# Refining a nanobody against an archaeal HIT domain

A glutamine on a loop between two short strands is the landmark of this site on the HIT domain-containing protein from Candidatus Woesearchaeota. The starting nanobody gathered side chains around it and reached along the neighbouring strand toward a pair of helices.

Target sequence: MKDPYAHLNIRSFTFWDLYLHEQQYPYVGRSYAWAKRDANTVLEITAQEREELYTLIIPAWWKVLKQLFNPDRPNIACFGNEAPHLHYHLIPRYRHNVFVQGIPFTDPKPDKNYAPYEKRVLPVEVLCHIKEEMQSTIEKIVEELVSSQGDKTSFK

Starting nanobody: QVQLQESGGGLVQPGGSLRLSCSASGSIFSKLSMGWYRQALGKQRELVANISSRGYTYYIDSVKGRFTISRDNAKNMVYLQMNSLKPEDTAVYFCNAMSAFSVEGDDSGAYWGQGTQVTVSS

Predicted starting complex, target first:
């Protein structure tokens, strides 16, 4: 069975897949982490899933976005109403415009909830371009994070 | 380093047409998004139309169906065909070029022409 969102997959991790969300306007780099295990709600999350998500995936995602677009604040949420499967929304908030293919992306109320927002249909080639830039940036960042997580203080 | 030069502005009656042209210097033209902004007297500069490096077009609502943006990568040219012109279209029109991703306030991501006056008056 083919993944209909494979063209938006940024990176596969041990317990999660990181996807670019197809609704990029107005939050460029908006993503979601999709659990590989058949799990429904956040109450089913395992310790290993939490550890990978919080110590590696979310930090890597944020560092990628800071380098590319300089967002101001992450909004991170687990809902699941429309898609009843364990996944986390990773939504960057901006106090400035980001120009994507010359078009200004404007966060209308960065001090308020991310929804509602003006929905715009973007061509798949624009979405793929954003995804490819995040893909090319994330690998070195993940390597650096994994290396730093391996450092431990000796107690003896 | 990209230099942009506009032409084609002028005085026209309501309902008339004008075609703006913008020539760009530099070998990276095909990798840039190109656009037209306008600034009416006493107002802020606003985007009018944009064409991405891959040909995706965008227009503000007030010009949809009347204006057409196009580009010729072989000649390093971008055009704005303006039909059914109205007095409220009167402004200085600026050619703009940007890389695919640019953060507002970053001086290295955008290039501007000097502008060309369009006046729609009876």
């Amino acid at each position: 069975m083919k993944d209909p969102y494979a063209h938006l997959n940024i990176r596969s991790f041990t317990f999660w897949d990181l996807y670019l969300h197809e609704q990029q306007y107005p939050y460029v780099g908006r993503s979601y982490a999709w659990a590989k295990r058949d799990a429904n709600t956040v109450l089913e999350i395992t310790a290993q899933e939490r550890e990978e998500l919080y110590t590696l995936i979310i930090p890597a995602w944020w560092k990628v976005l800071k380098q590319l677009f300089n967002p101001d604040r992450p909004n991170i949420a687990c809902f699941g109403n429309e898609a009843p499967h364990l996944h986390y929304h990773l939504i960057p908030r901006y106090r400035h415009n980001v120009f994507v293919q010359g078009i200004p992306f404007t966060d209308p109320k960065p001090d308020k909830n991310y929804a509602p927002y003006e929905k715009r249909v973007l061509p798949v080639e624009v979405l793929c371009h954003i995804k490819e830039e995040m893909q090319s940036t994330i690998e070195k960042i993940v390597e650096e994070l994994v290396s730093s997580q391996g450092d431990k203080t000796s107690f003896k | 380093q990209v230099q942009l030069q506009e032409s084609g502005g002028g005085l026209v009656q309501p309902g008339g047409s004008l075609r703006l042209s913008c020539s760009a210097s530099g070998s990276i033209f095909s990798k840039l998004s190109m656009g037209w902004y306008r600034q009416a007297l006493g107002k802020q500069r606003e985007l009018v139309a944009n064409i991405s490096s891959r040909g995706y077009t965008y227009y503000i609502d007030s010009v949809k169906g009347r204006f057409t943006i196009s580009r010729d990568n072989a000649k390093n040219m971008v055009y704005l065909q303006m039909n059914s012109l109205k007095p409220e279209d009167t402004a200085v029109y600026f050619c703009n070029a940007m890389s695919a991703f640019s953060v507002e306030g970053d001086d290295s991501g955008a290039y501007w022409g000097q502008g060309t006056q369009v006046t729609v008056s009876s």

That glutamine is the target's Q101. Numbering runs sequentially along each chain, without an antibody scheme, and every swap was made in the nanobody. All structures and verdicts here came from computation, and no affinity was measured. Each mutant was built from the current lead, the best design up to that point, and compared with it.

## 1. F101L

F101L, in CDR3, was predicted to be harmful. The binder's phenylalanine had packed against target F69, V100, H129, I130 and E133, where a strand meets the helices. Leucine is also hydrophobic but lacks the broad, flat ring, and it may have fitted this surface less well. The mutant had no reliable pose in which to check that idea.

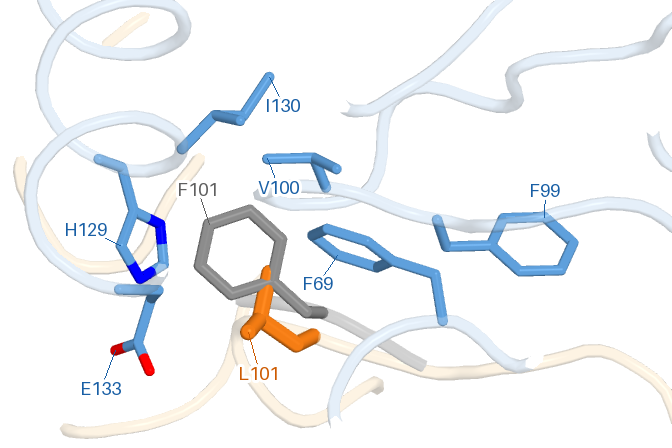
F101L near target F69, V100, H129, I130 and E133, with the old side chain gray, the new one orange and target residues blue. Here and below, any dashes link polar atoms that lie close in one sampled model; only those that persist from model to model count as bonds in the text.

## 2. E104K

The CDR3 mutant E104K was expected to be a far weaker binder. The glutamate had lain against target N97 and F99 and hydrogen-bonded to the backbone of N97, and the two main chains were bonded as well. No convincing complex emerged with lysine. Its positive amine cannot accept hydrogen bonds as a carboxylate does, so the charge reversal plausibly unsettled this end of the loop.

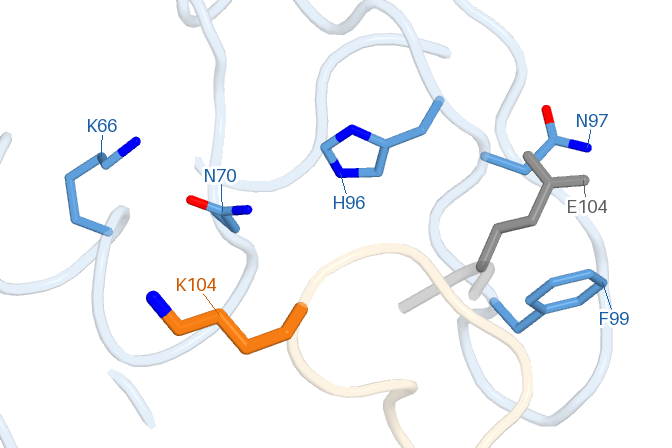
E104K laid onto the earlier design's pose, near target K66, H96, N97 and F99.

## 3. S52T and Y58H

Together, the CDR2 swaps S52T and Y58H were predicted to be harmful. The binder's S52 had rested on target Q101, and its Y58 on target I103. Threonine adds a methyl group that might have crowded the glutamine, while histidine offers isoleucine a smaller, more polar ring. The pose was uncertain, and either swap could have been responsible.

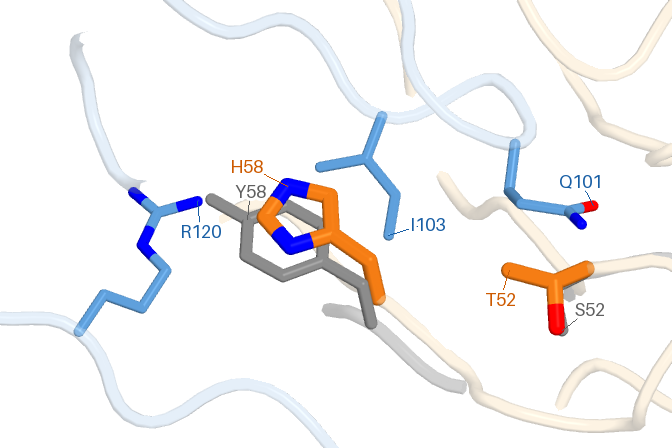
S52T and Y58H with target Q101, I103 and R120.

## 4. S52G and R54L

With S52G and R54L in CDR2, the nanobody was expected to be a much stronger binder. Serine had packed against target Q101, whereas glycine made a backbone-to-backbone hydrogen bond with it. Arginine had only grazed target E125 and H129, whereas leucine settled against Q101, E125 and V126 and bonded to Q101 through its backbone.

The surroundings shifted too. Binder N50 gained a hydrogen bond to the backbone of target G102, binder Y56 gained one to target E125, and binder Y58 reached target P104. Meanwhile the binder's S33 lost its hold on Q101 and G102, and its framework residue L47 left P104.

Removing a side chain may have let CDR2 draw closer, with leucine supplying a compact hydrophobic surface, but their shares of the gain could not be separated. This mutant became the current lead.

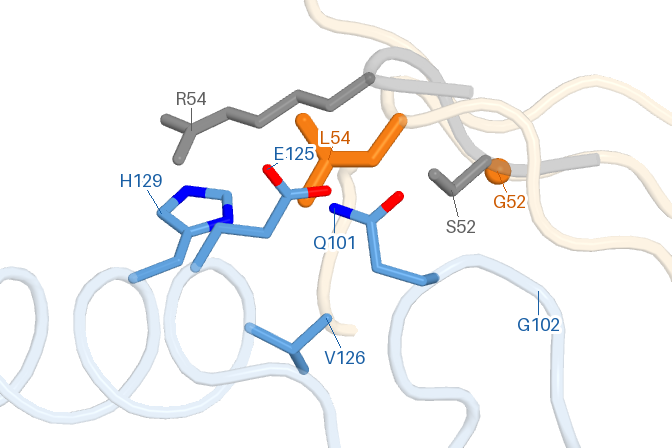
S52G and R54L with target Q101, G102, E125, V126 and H129.

## 5. S53K and A100Y

Pairing S53K in CDR2 with A100Y in CDR3 was predicted to be very harmful. Both original residues had hydrogen-bonded to target Q101, the serine through side chain and backbone, the alanine through backbone alone. Such bonds need a close approach, which a long lysine or bulky tyrosine could obstruct. The mutant could not be placed with confidence, and neither swap was tested alone.

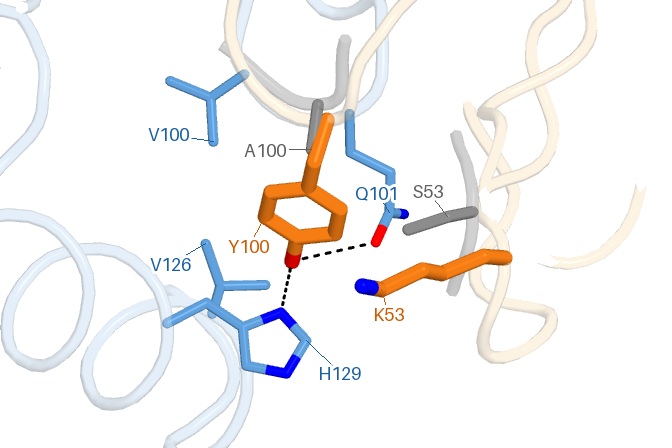
S53K and A100Y beside target V100, Q101, V126 and H129.

## 6. S33Y

S33Y, in CDR1, was also predicted to do severe harm. In the current lead, this serine only brushed target Q101 and G102, and the tyrosine mutant gave no dependable pose. A light contact need not mean spare room: there was probably too little space beside the target's loop for an aromatic ring.

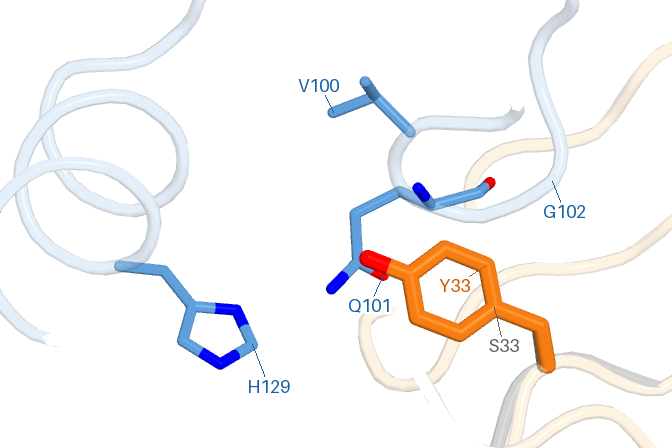
S33Y overlaid on the earlier design's pose, near target V100, Q101, G102 and H129.

## 7. Y58K and F101L

A much weaker binder was expected from Y58K combined with F101L. Binder Y58 had covered target I103 and P104, while binder F101 still occupied the patch around target F69 and H129. Both rings were removed, and no trustworthy complex remained. F101L had already been unfavorable alone in the starting design. Lysine may have added to the cost by bringing a charge to a nonpolar surface.

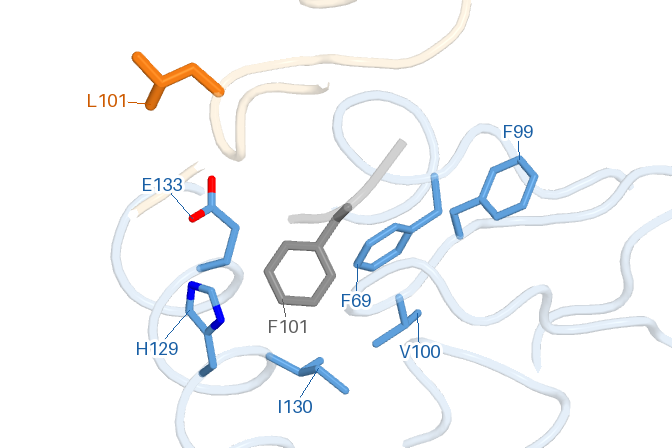
F101L set on the earlier design's pose, among target F69, V100, H129, I130 and E133.

## 8. G52Y and V103A

The mutant carrying G52Y and V103A was expected to bind far more weakly. The binder's G52 had shared a backbone hydrogen bond with target Q101, and its V103, in CDR3, had leaned on target F69 and H96. Tyrosine might have pushed CDR2 away, and alanine might have left a gap at the other contact. Without a credible pose, both explanations stayed tentative.

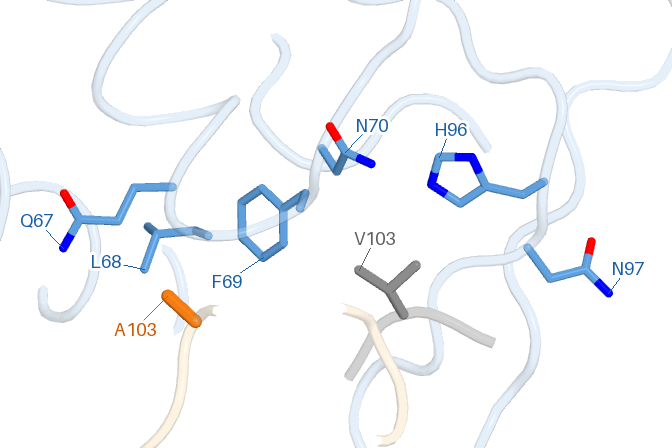
V103A placed on the earlier design's pose, near target L68, F69, H96 and N97.

## 9. S102Y

S102Y, in CDR3, was predicted to be helpful. Serine had contributed a backbone-to-backbone hydrogen bond with target F99. Tyrosine kept that bond and also packed against F99, while binder S33 regained its bond to the backbone of target G102. The likely benefit was an aromatic partner for the phenylalanine, added without disturbing the main-chain pairing. The current lead now carried S52G, R54L and S102Y.

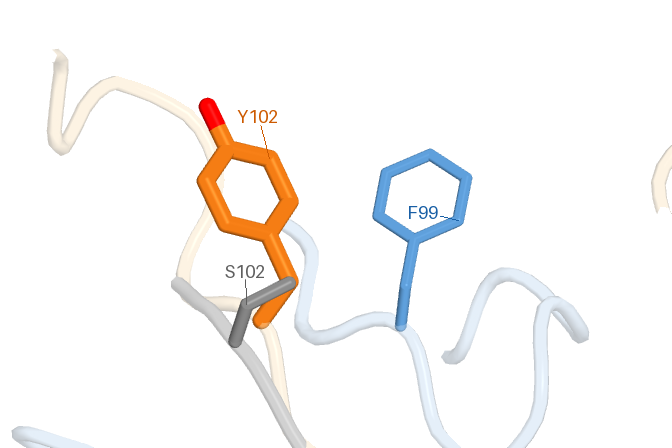
S102Y next to target F99.

## 10. Y56I

On its own, the CDR2 swap Y56I was predicted to be harmless, with no clear gain. Tyrosine had touched target P123 and V126 and hydrogen-bonded to E125, whereas isoleucine retained only the P123 contact. The lost interactions apparently mattered little, perhaps because water can satisfy a surface glutamate about as well as a hydroxyl can. The current lead kept its tyrosine.

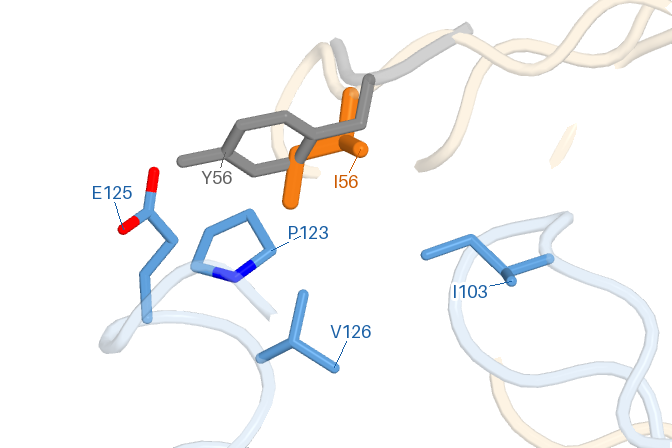
Y56I with target I103, P123, E125 and V126.

## 11. S53T

The prediction for S53T was essentially neutral. Like serine, threonine hydrogen-bonded to target Q101 through both its backbone and its side chain. Keeping a short, hydroxyl-bearing residue seemed enough to preserve the arrangement, and the extra methyl brought no evident benefit. The swap was not carried forward.

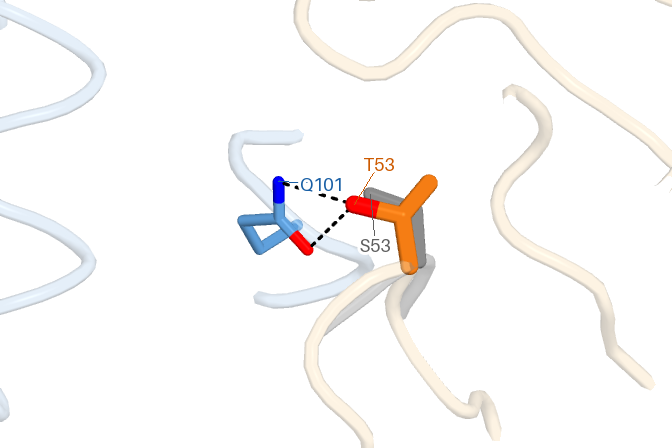
S53T beside target Q101.

## 12. G52S and F101I

G52S with F101I was expected to give a weaker binder. The binder's G52, only just touching target Q101 in this lead, gave way to a serine that packed against it, and binder L54 lost both its hydrogen bond and its packing with Q101. Binder N50 moved its bond from the backbone of target G102 to that of Q101, while binder S33 and E104 picked up contacts with target Q101 and N97, respectively.

At binder position 101, isoleucine kept target F69 and E133 but lost V100, H129 and I130. Either this reduced coverage or the rearranged CDR2 could have explained the decline.

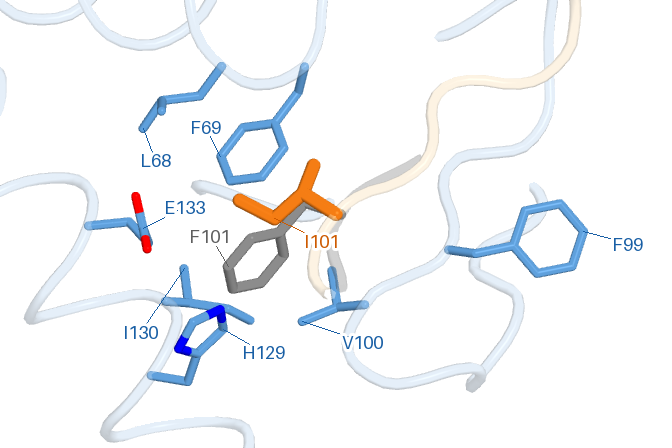
F101I among target F69, V100, H129, I130 and E133.

## 13. V103W

V103W was predicted to be harmless but no real improvement. Tryptophan preserved valine's contacts with target F69 and H96 and extended to N70, and binder E104 gained a hydrogen bond to the backbone of target N97. This edge of the site evidently had room for a large ring, though the contacts did not explain why the additions earned nothing. Valine stayed.

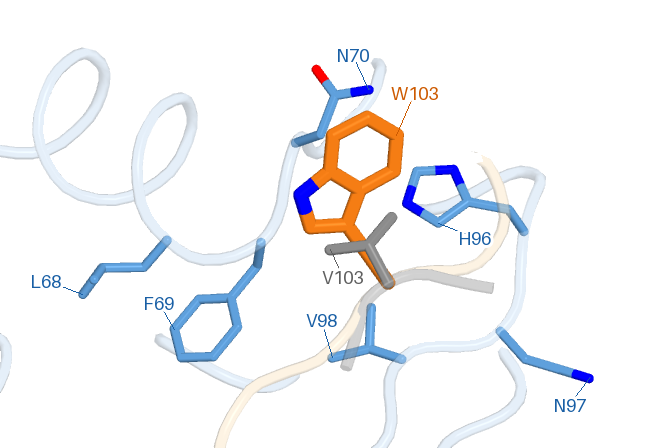
V103W near target F69, N70, H96 and N97.

## 14. L54F and Y102N

L54F and Y102N were jointly predicted to be harmful. Phenylalanine kept leucine's packing on target Q101 and E125 and spread to V126 and H129, but the backbone bond to Q101 disappeared. Asparagine held the main-chain bond to target F99 while giving up tyrosine's packing. That loss fitted the earlier benefit of S102Y, although L54F may also have contributed.

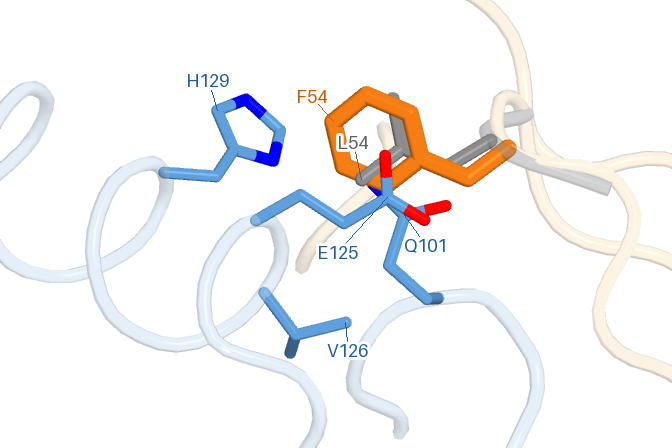
L54F against target Q101, E125, V126 and H129.

## 15. Y58E and M98I

The Y58E and M98I mutant was expected to be a far weaker binder. Glutamate traded tyrosine's packing on target P104 for a salt bridge with target R120. In CDR3, isoleucine touched target F99, as methionine had. An exposed salt bridge may be poor compensation for hydrophobic contact, but a branched residue at binder position 98 could also have strained the loop.

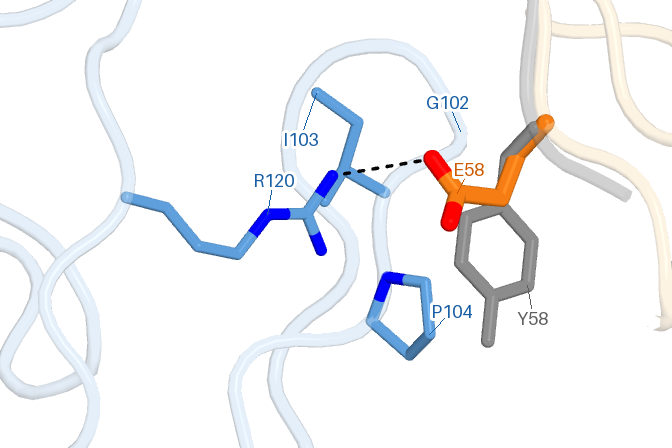
Y58E with target I103, P104 and R120.

## 16. Y56I and F101I

In combination, Y56I and F101I were predicted to be helpful. Binder I56 now packed on target Q101, in place of tyrosine's contacts with P123, E125 and V126. Binder I101 touched target F69, H129 and E133, without phenylalanine's reach to V100 and I130.

Because Y56I alone had been neutral, F101I appeared to help, at least alongside I56. That made G52S the likelier culprit in mutant 12. It also showed that a ring was not essential at binder position 101, though the contacts did not reveal why isoleucine suited it when leucine had not. Both swaps entered the current lead.

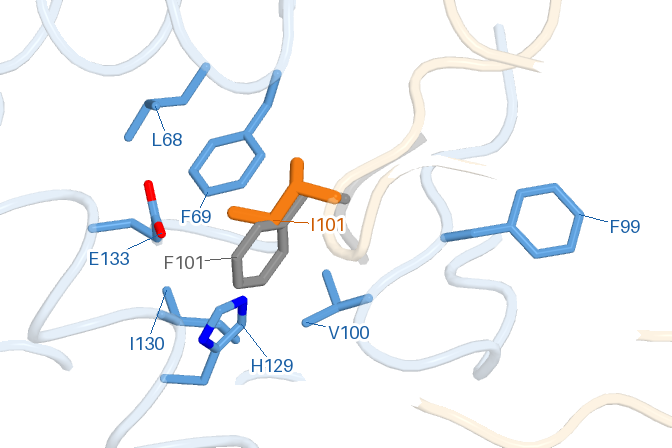
F101I with target F69, V100, H129, I130 and E133.

## What the predictions favor at this site

The best design was mutant 16, carrying S52G, R54L, Y56I, F101I and S102Y. It had a confidently modelled interface and was expected to be a much stronger binder than the starting nanobody.

Final nanobody: QVQLQESGGGLVQPGGSLRLSCSASGSIFSKLSMGWYRQALGKQRELVANIGSLGITYYIDSVKGRFTISRDNAKNMVYLQMNSLKPEDTAVYFCNAMSAIYVEGDDSGAYWGQGTQVTVSS

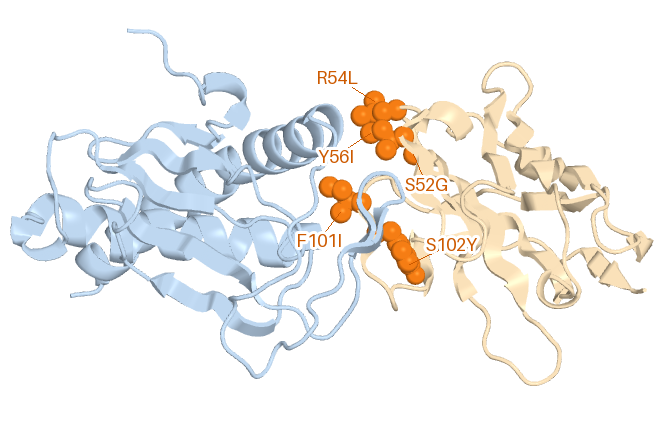
The whole final complex, with the target pale blue, the binder pale orange and side chains that differ from the start as orange spheres.

The predictions favored a close fit around target Q101 and G102. On the binder, that meant glycine at 52, serine or threonine at 53, leucine at 54 and serine at 33, with N50 and the backbone of A100 adding hydrogen bonds.

Along target N97 to F99, they favored CDR3 backbone pairing, with tyrosine at binder position 102 and glutamate at 104. Hydrophobic residues suited the flanks: isoleucine at binder position 101, together with I56, faced target F69 and H129, and binder Y58 covered target I103 and P104. Binder position 103 accepted valine or tryptophan.

The clearest swaps to avoid were tyrosine at binder position 33, lysine at 104 and leucine at 101. Enlarging 52, adding bulk at 53 and 100, and replacing Y58 with a polar or charged residue also looked unfavorable, though those swaps were only tested in pairs.